# Minibinder variants against a DUF1801 domain-containing protein

The binder covered a set of strands, their connecting loops and a short stretch of helix on a DUF1801 domain-containing protein from an Anaerolineales bacterium. This surface combined methionines and aromatic rings with many lysine, arginine and histidine side chains.

Target sequence: MTDTFEEVLAASSPQVAALARQARALIQDVMPNVVEVVWPTQRMVGYGVGPKKLSEQFCYIGPFKKHINLGFYYGSDLPDPQNLLEGSGQTMRHIKISQPDQLENPAVRDLIVAASKHLPKLKNT

Starting binder, 87 residues: SKEYVRRMKAILEEVYALMFAVMDDDEAAVEKLKKKVNELKPYVLAFGKEDVGDAIDALKSIDDLSSLFTEAYFVTLRVEEIIEENQ

Binder helix 1 lay against target Thr41 to Arg43 and Gly62 to Lys65. Helix 4 ran from target His67 and His94, across Met44 and Met92, to Lys53 and Leu54. Every structure and every effect on binding described here was computed, and none was measured. Each variant was made from the best design so far, called the reference, and compared with it.

## 1. D24E

Binder Asp24, in helix 1, formed a salt bridge with target Arg43. Lengthening it to glutamate was expected to make little difference, and the starting design remained the reference. Glu24 kept the bridge, suggesting that either acid could reach the flexible arginine.

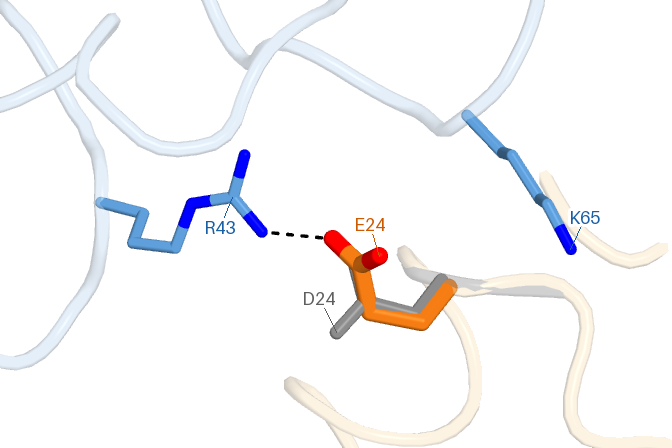
D24E is shown with the old side chain in gray, the new one in orange, and target Arg43 and Lys65 in blue. The close-ups each come from a single predicted structure, whose polar contacts are dashed; some don't hold up in repeat predictions, and the text doesn't count them.

## 2. F74Y

This mutation added a hydroxyl to binder Phe74, which rested on target Met92 from helix 4. It was expected neither to help nor to hurt, so the reference stood. Tyr74 still met Met92, although binder Tyr73 stopped packing against target Tyr73, and binder Leu77 left Met92. Either ring apparently served.

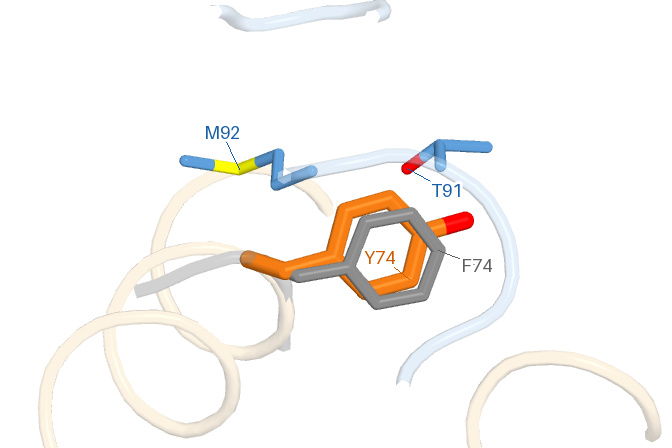
F74Y is shown beside target Thr91 and Met92.

## 3. V22N+M23Y

In helix 1, binder Val22 only grazed target Phe64. Its neighbor Met23 nestled against target Arg43, Gly62, Pro63 and Phe64, with a backbone-to-backbone hydrogen bond to Lys65. The pair of mutations was expected to hurt and was dropped.

Asn22 made no lasting contact, Tyr23 kept only Phe64, and binder Asp24 and Asp25 lost their contacts with target Arg43 and Lys65. A rigid ring may have fitted poorly in the methionine's place, but this variant alone could not separate the mutations.

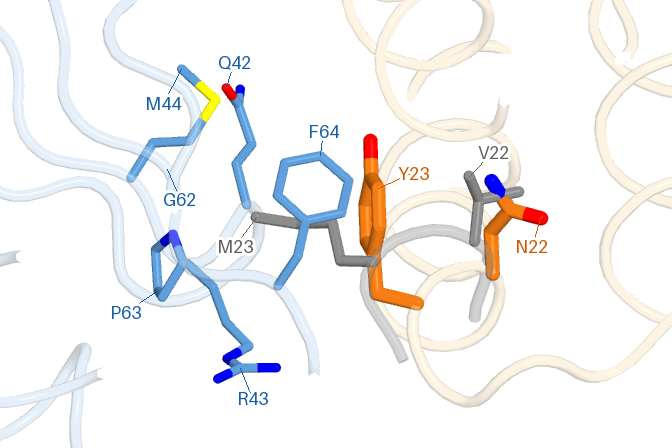
V22N+M23Y is shown with target Gln42 to Met44 and Gly62 to Phe64.

## 4. Y16F

Binder Tyr16, in helix 1, leaned on target Gln42. Removing its hydroxyl left predicted binding about the same, and the mutation was not kept. Phe16 made the same contact, which probably depended on the ring.

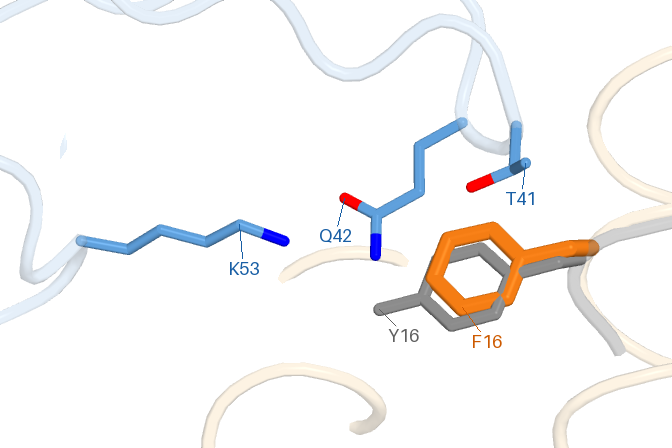
Y16F is shown near target Thr41, Gln42 and Lys53.

## 5. D24P

Proline replaced binder Asp24, the salt-bridge partner of target Arg43. This was expected to hurt badly, and aspartate stayed. Pro24 merely brushed target Arg43 and Lys65, while on helix 4, binder Thr70 lost target Arg93 and binder Leu77 lost target Met92. Proline lacks both the charge and the backbone NH that a helix uses for hydrogen bonding, so distortion may have compounded the loss of the bridge.

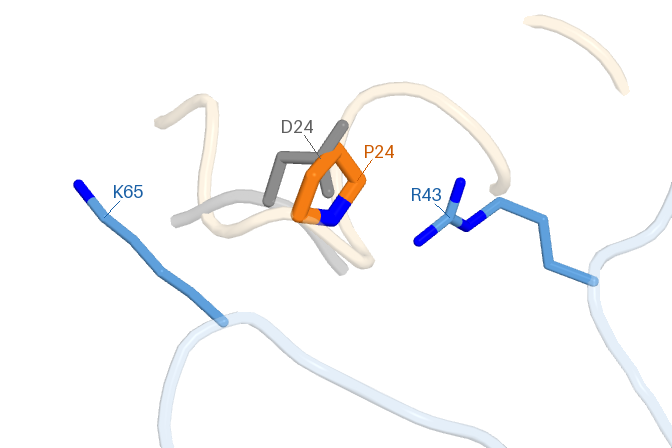
D24P is shown with target Arg43 and Lys65.

## 6. L77Y

Binder Leu77, in helix 4, touched target Lys53, Leu54, Tyr73 and Met92. A tyrosine there was expected to hurt and was set aside. Tyr77 retained only Lys53 and Leu54. Binder Tyr73 gained target Lys53, but binder Thr70 and Glu81 lost target Arg93 and Leu54, respectively. The ring was probably too bulky for the helix to sit as before.

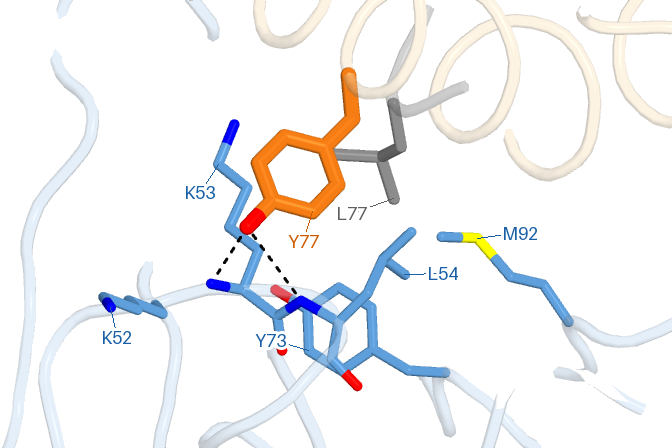
L77Y is shown among target Lys53, Leu54, Tyr73 and Met92.

## 7. L65E

Binder Leu65, early in helix 4, made only glancing contact with target Phe64. Exchanging it for glutamate was expected to be neutral, leaving the reference in place. Glu65 had no persistent partner on the target, consistent with a peripheral position that could tolerate a charge.

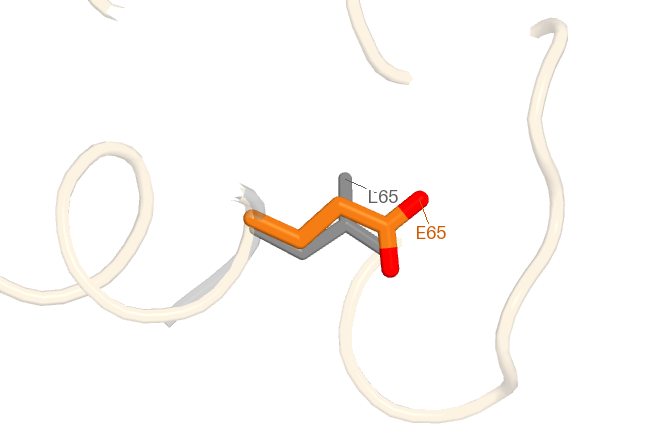
L65E is shown with no target residue near enough to be drawn.

## 8. E80R

This mutation reversed the charge of binder Glu80, in helix 4, which formed a salt bridge with target Lys53. No appreciable change in binding was expected, and glutamate was retained. Arg80 found no stable contact with the target. The bridge seemed dispensable, as ion pairs exposed to water often are.

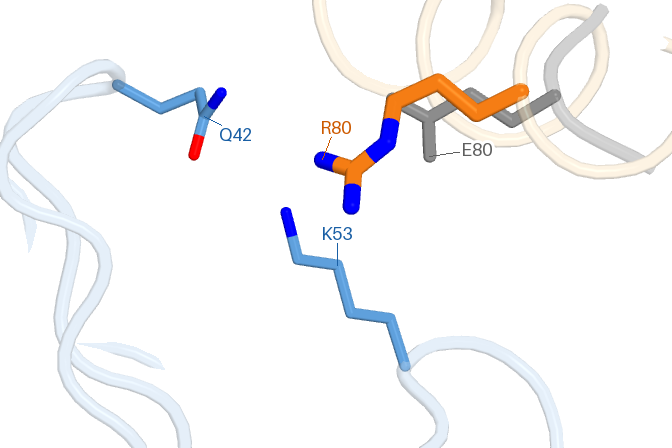
E80R is shown near target Gln42 and Lys53.

## 9. M23Y

Binder Met23, seated against target Arg43 and Gly62 to Lys65, became tyrosine with no accompanying mutation. The change was expected to hurt and was not carried forward. Tyr23 touched Arg43 and Phe64 and hydrogen-bonded to the Arg43 backbone, but gave up Gly62, Pro63 and the backbone bond to Lys65. Binder Thr70 also lost target Arg93. The penalty therefore did not require V22N, and likely reflected a ring unable to follow the surface as methionine did.

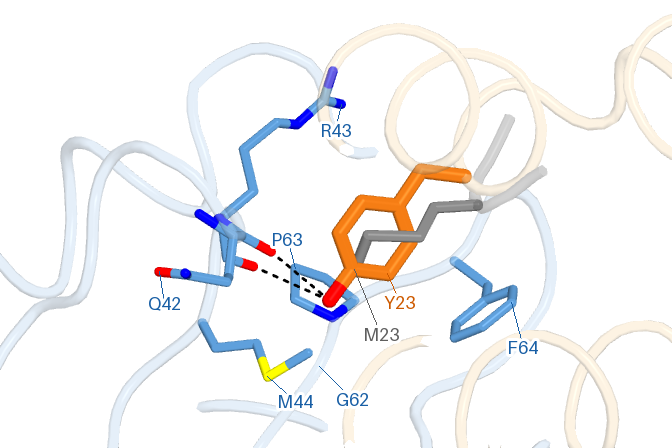
M23Y is shown with target Gln42 to Met44 and Gly62 to Phe64.

## 10. D25E+D64T

Both mutations fell in binder loops. Asp25 lay against target Lys65, while Asp64 formed a salt bridge with target Lys96 close to the like charge of target Glu86. Together they were expected to have little effect, and neither was kept.

Glu25 touched target Lys65 and Lys66 and hydrogen-bonded to their backbone, whereas Thr64 disengaged. Binder Ser66 traded its bonds to target His67 and Asn69 for one to His94 and a backbone bond with Asn69, and lost Lys96. Gains and losses may have cancelled.

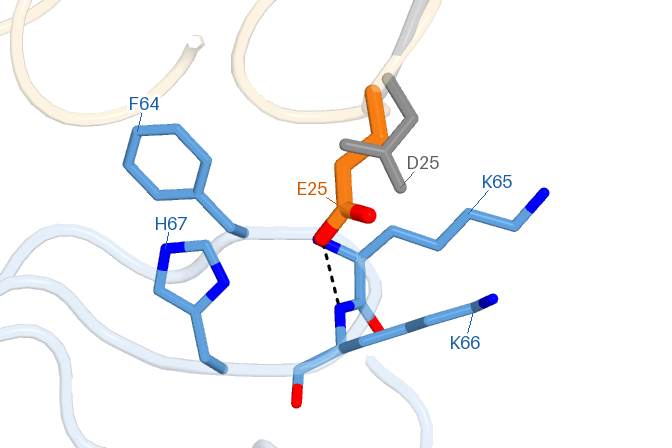
D25E is shown beside target Phe64, Lys65, Lys66 and His67.

## 11. I62S+Y73V

Binder Ile62, in a loop, skimmed target Ser88. Binder Tyr73, in helix 4, sat among target Met44, Tyr60, Tyr73 and Met92 and hydrogen-bonded to the target's Tyr73. Shrinking both residues was expected to hurt, so the reference held.

Ser62 had no steady partner, and Val73 reached only Met44 and Met92. Nearby contacts shifted, with binder Phe69 and Thr70 picking up target Tyr60 while Thr70 lost target Arg93. Removal of the well-surrounded ring was the likelier cause, though neither mutation was tried alone.

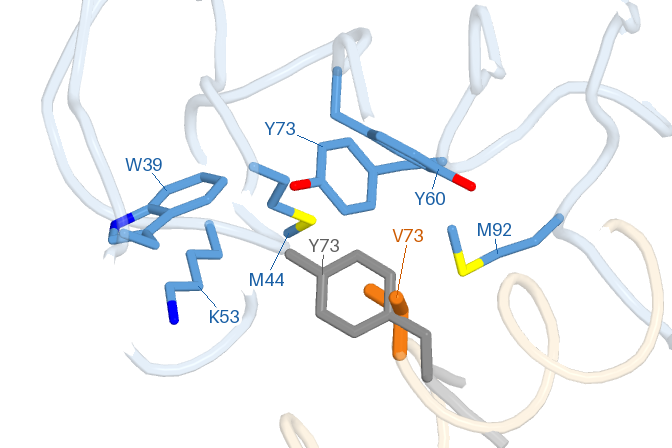
Y73V is shown among target Trp39, Met44, Lys53, Tyr60, Tyr73 and Met92.

## 12. F20R+F74Y

Binder Phe20, in helix 1, lay across target Thr41, Gln42 and Arg43, and binder Phe74 rested on target Met92. This combination was expected to help, and it became the reference.

Arg20 hydrogen-bonded to the backbone of Thr41, Tyr74 touched target Thr91 as well as Met92, and binder Tyr16 gained contact with Thr41. Because F74Y alone had been neutral, F20R was the probable source of the gain, although the two may have cooperated. This polar patch plausibly suited a long hydrogen-bond donor better than a nonpolar ring.

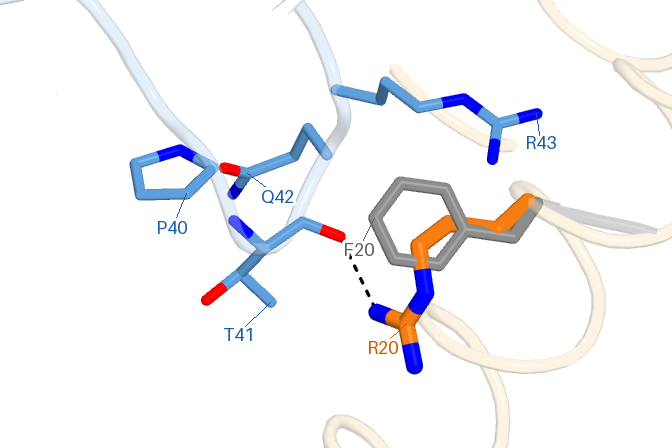
F20R is shown with target Pro40, Thr41, Gln42 and Arg43.

## 13. S66Q+F69M

In helix 4, binder Ser66 hydrogen-bonded to target His67 and Asn69 and touched His94 and Lys96. Binder Phe69 covered target Met44 and Phe64. Mutating both was expected to leave binding much as it was, and the reference did not change.

Gln66 preserved the hydrogen bonds and lay against Phe64 and His94, while Met69 kept only Phe64. Binder Tyr16 and Tyr73 made new contacts with target Gln42, but the salt bridge to target Lys96 and the pairing of the two Tyr73 residues disappeared. These exchanges may have balanced out.

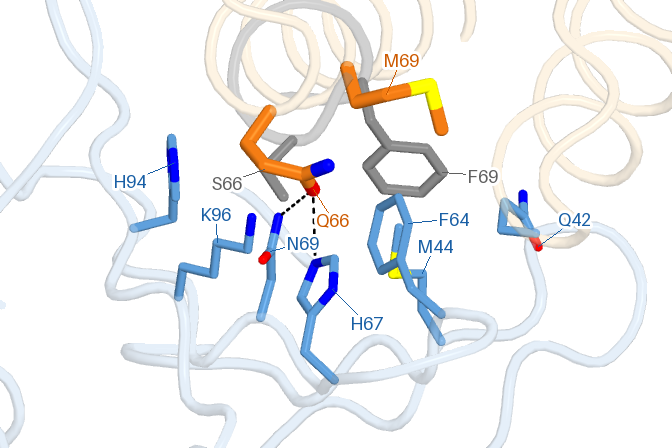
S66Q+F69M is shown with target Met44, Phe64, His67, Asn69, His94 and Lys96.

## 14. L77A

Alanine replaced binder Leu77, which contacted target Lys53, Leu54, Tyr73 and Met92. The mutation was expected to help and joined F20R+F74Y in the reference.

Ala77 still touched Lys53 and Leu54. Binder Tyr73 now reached Lys53 and binder Arg78 reached Leu54, although binder Tyr16 lost target Thr41. Tyrosine at position 77 had kept the same partners as alanine with the opposite outcome, which pointed to size: a small side chain probably let helix 4 settle against the target loop.

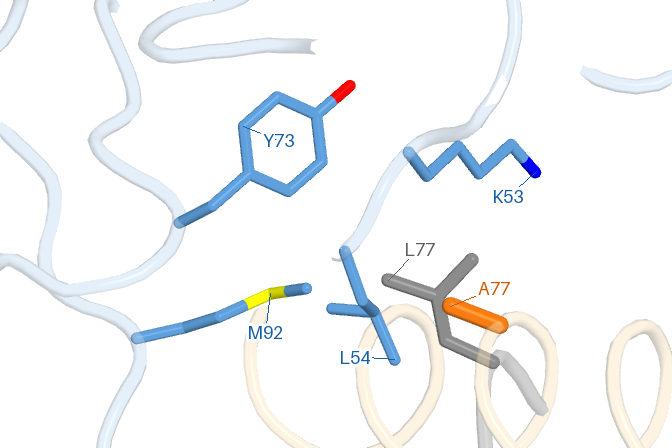
L77A is shown among target Lys53, Leu54, Tyr73 and Met92.

## 15. M23F+D24E

Binder Met23 fitted against target Arg43 and Gly62 to Lys65, next to the salt bridge from binder Asp24 to Arg43. The double mutation was expected to hurt and was discarded.

Phe23 kept all of the methionine's contacts and added target Met44, and Glu24 kept the bridge, but binder Arg20 lost a backbone hydrogen bond with Arg43. D24E had been neutral in the starting design, making the ring the likelier cause. Its own contacts did not explain the penalty.

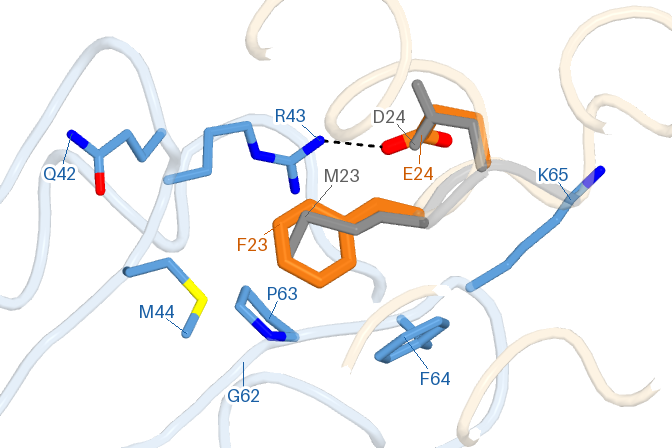
M23F+D24E is shown with target Gln42 to Met44 and Gly62 to Lys65.

## 16. M23Q+E80D

Here binder Met23, between target Arg43 and Phe64, became a polar residue of similar length. Binder Glu80, which hydrogen-bonded to target Gln42 and paired with Lys53, was shortened. These changes were expected to hurt, and neither was adopted.

Gln23 hydrogen-bonded to the backbone of target Arg43 and Pro63 and held on to Phe64 and Lys65, but no longer packed against Gly62 or Pro63. Asp80 scarcely reached Lys53. Since E80R had broken that bridge without evident cost, poorer nonpolar packing at position 23 was a plausible but unisolated cause.

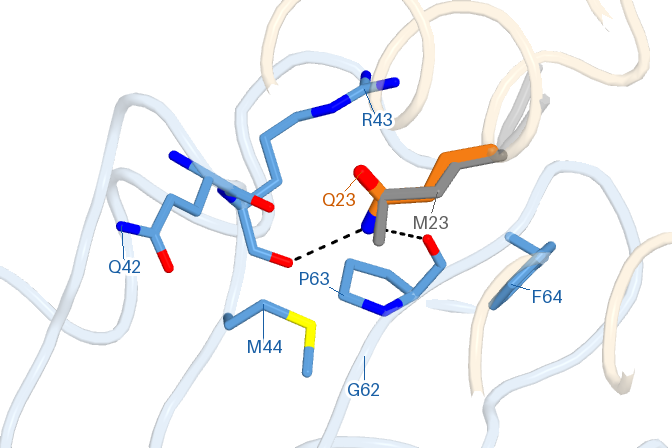
M23Q is shown with target Gln42 to Met44 and Gly62 to Phe64.

## 17. D25Y+T70W

Binder Asp25 touched target Lys65 from its loop. Binder Thr70, in helix 4, lay against target Met92 and Arg93 and hydrogen-bonded to His94. Placing large aromatic residues at both positions was expected to hurt severely, and the reference was retained.

Tyr25 contacted target Phe64, Lys65 and His67, and Trp70 spread over target Met44, Tyr60, Asn69, Gly71, Met92 and His94. However, binder Arg20, Ser66 and Tyr73 lost hydrogen bonds with target Arg43, His67 and Tyr73, respectively. The added bulk may have displaced both helices, though each mutation's share was unknown.

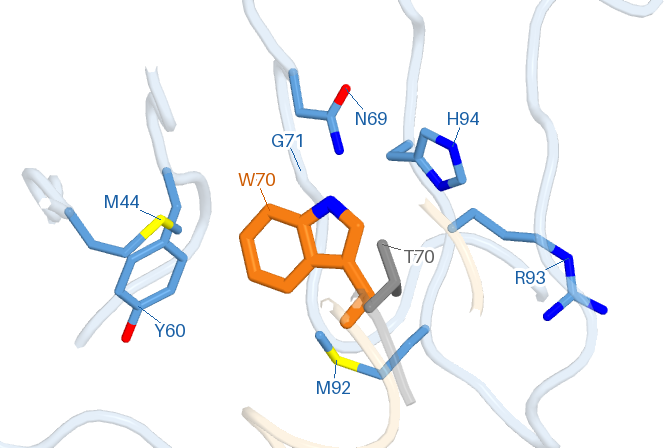
T70W is shown among target Met44, Tyr60, Asn69, Gly71 and Met92 to His94.

## The best design and what the predictions favored

The best design, variant 14, carried F20R+F74Y+L77A. Together these mutations were expected to help greatly relative to the start, and the interface was predicted with confidence.

Final binder: SKEYVRRMKAILEEVYALMRAVMDDDEAAVEKLKKKVNELKPYVLAFGKEDVGDAIDALKSIDDLSSLFTEAYYVTARVEEIIEENQ

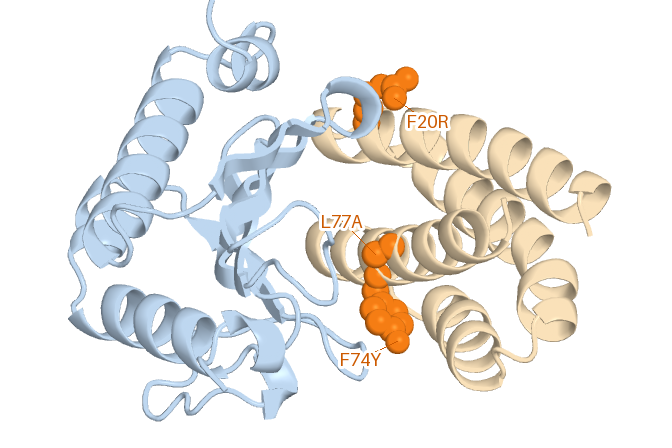
The final complex is shown with the target in pale blue, the binder in pale orange and the side chains that differ from the start as orange spheres.

On binder helix 1, the predictions favored flexible, nonpolar methionine at position 23, against target Arg43 and Gly62 to Phe64. Every variant with tyrosine, phenylalanine or glutamine there fared worse. They also favored arginine at 20, tested only alongside Tyr74, to bond with the backbone of target Thr41. Either acid served at 24 opposite target Arg43, and either tyrosine or phenylalanine at 16.

On helix 4, they favored a small residue at 77 beside target Lys53 and Leu54, and accepted either ring at 74. Paired mutations gave more tentative support for keeping tyrosine at 73, among the target's methionines and tyrosines, and compact threonine at 70 beside target His94. Binder positions 65 and 80 tolerated changes of charge. The predictions argued against a ring at 23 or 77, and most strongly against proline at 24 and the combination of bulky aromatics at 25 and 70.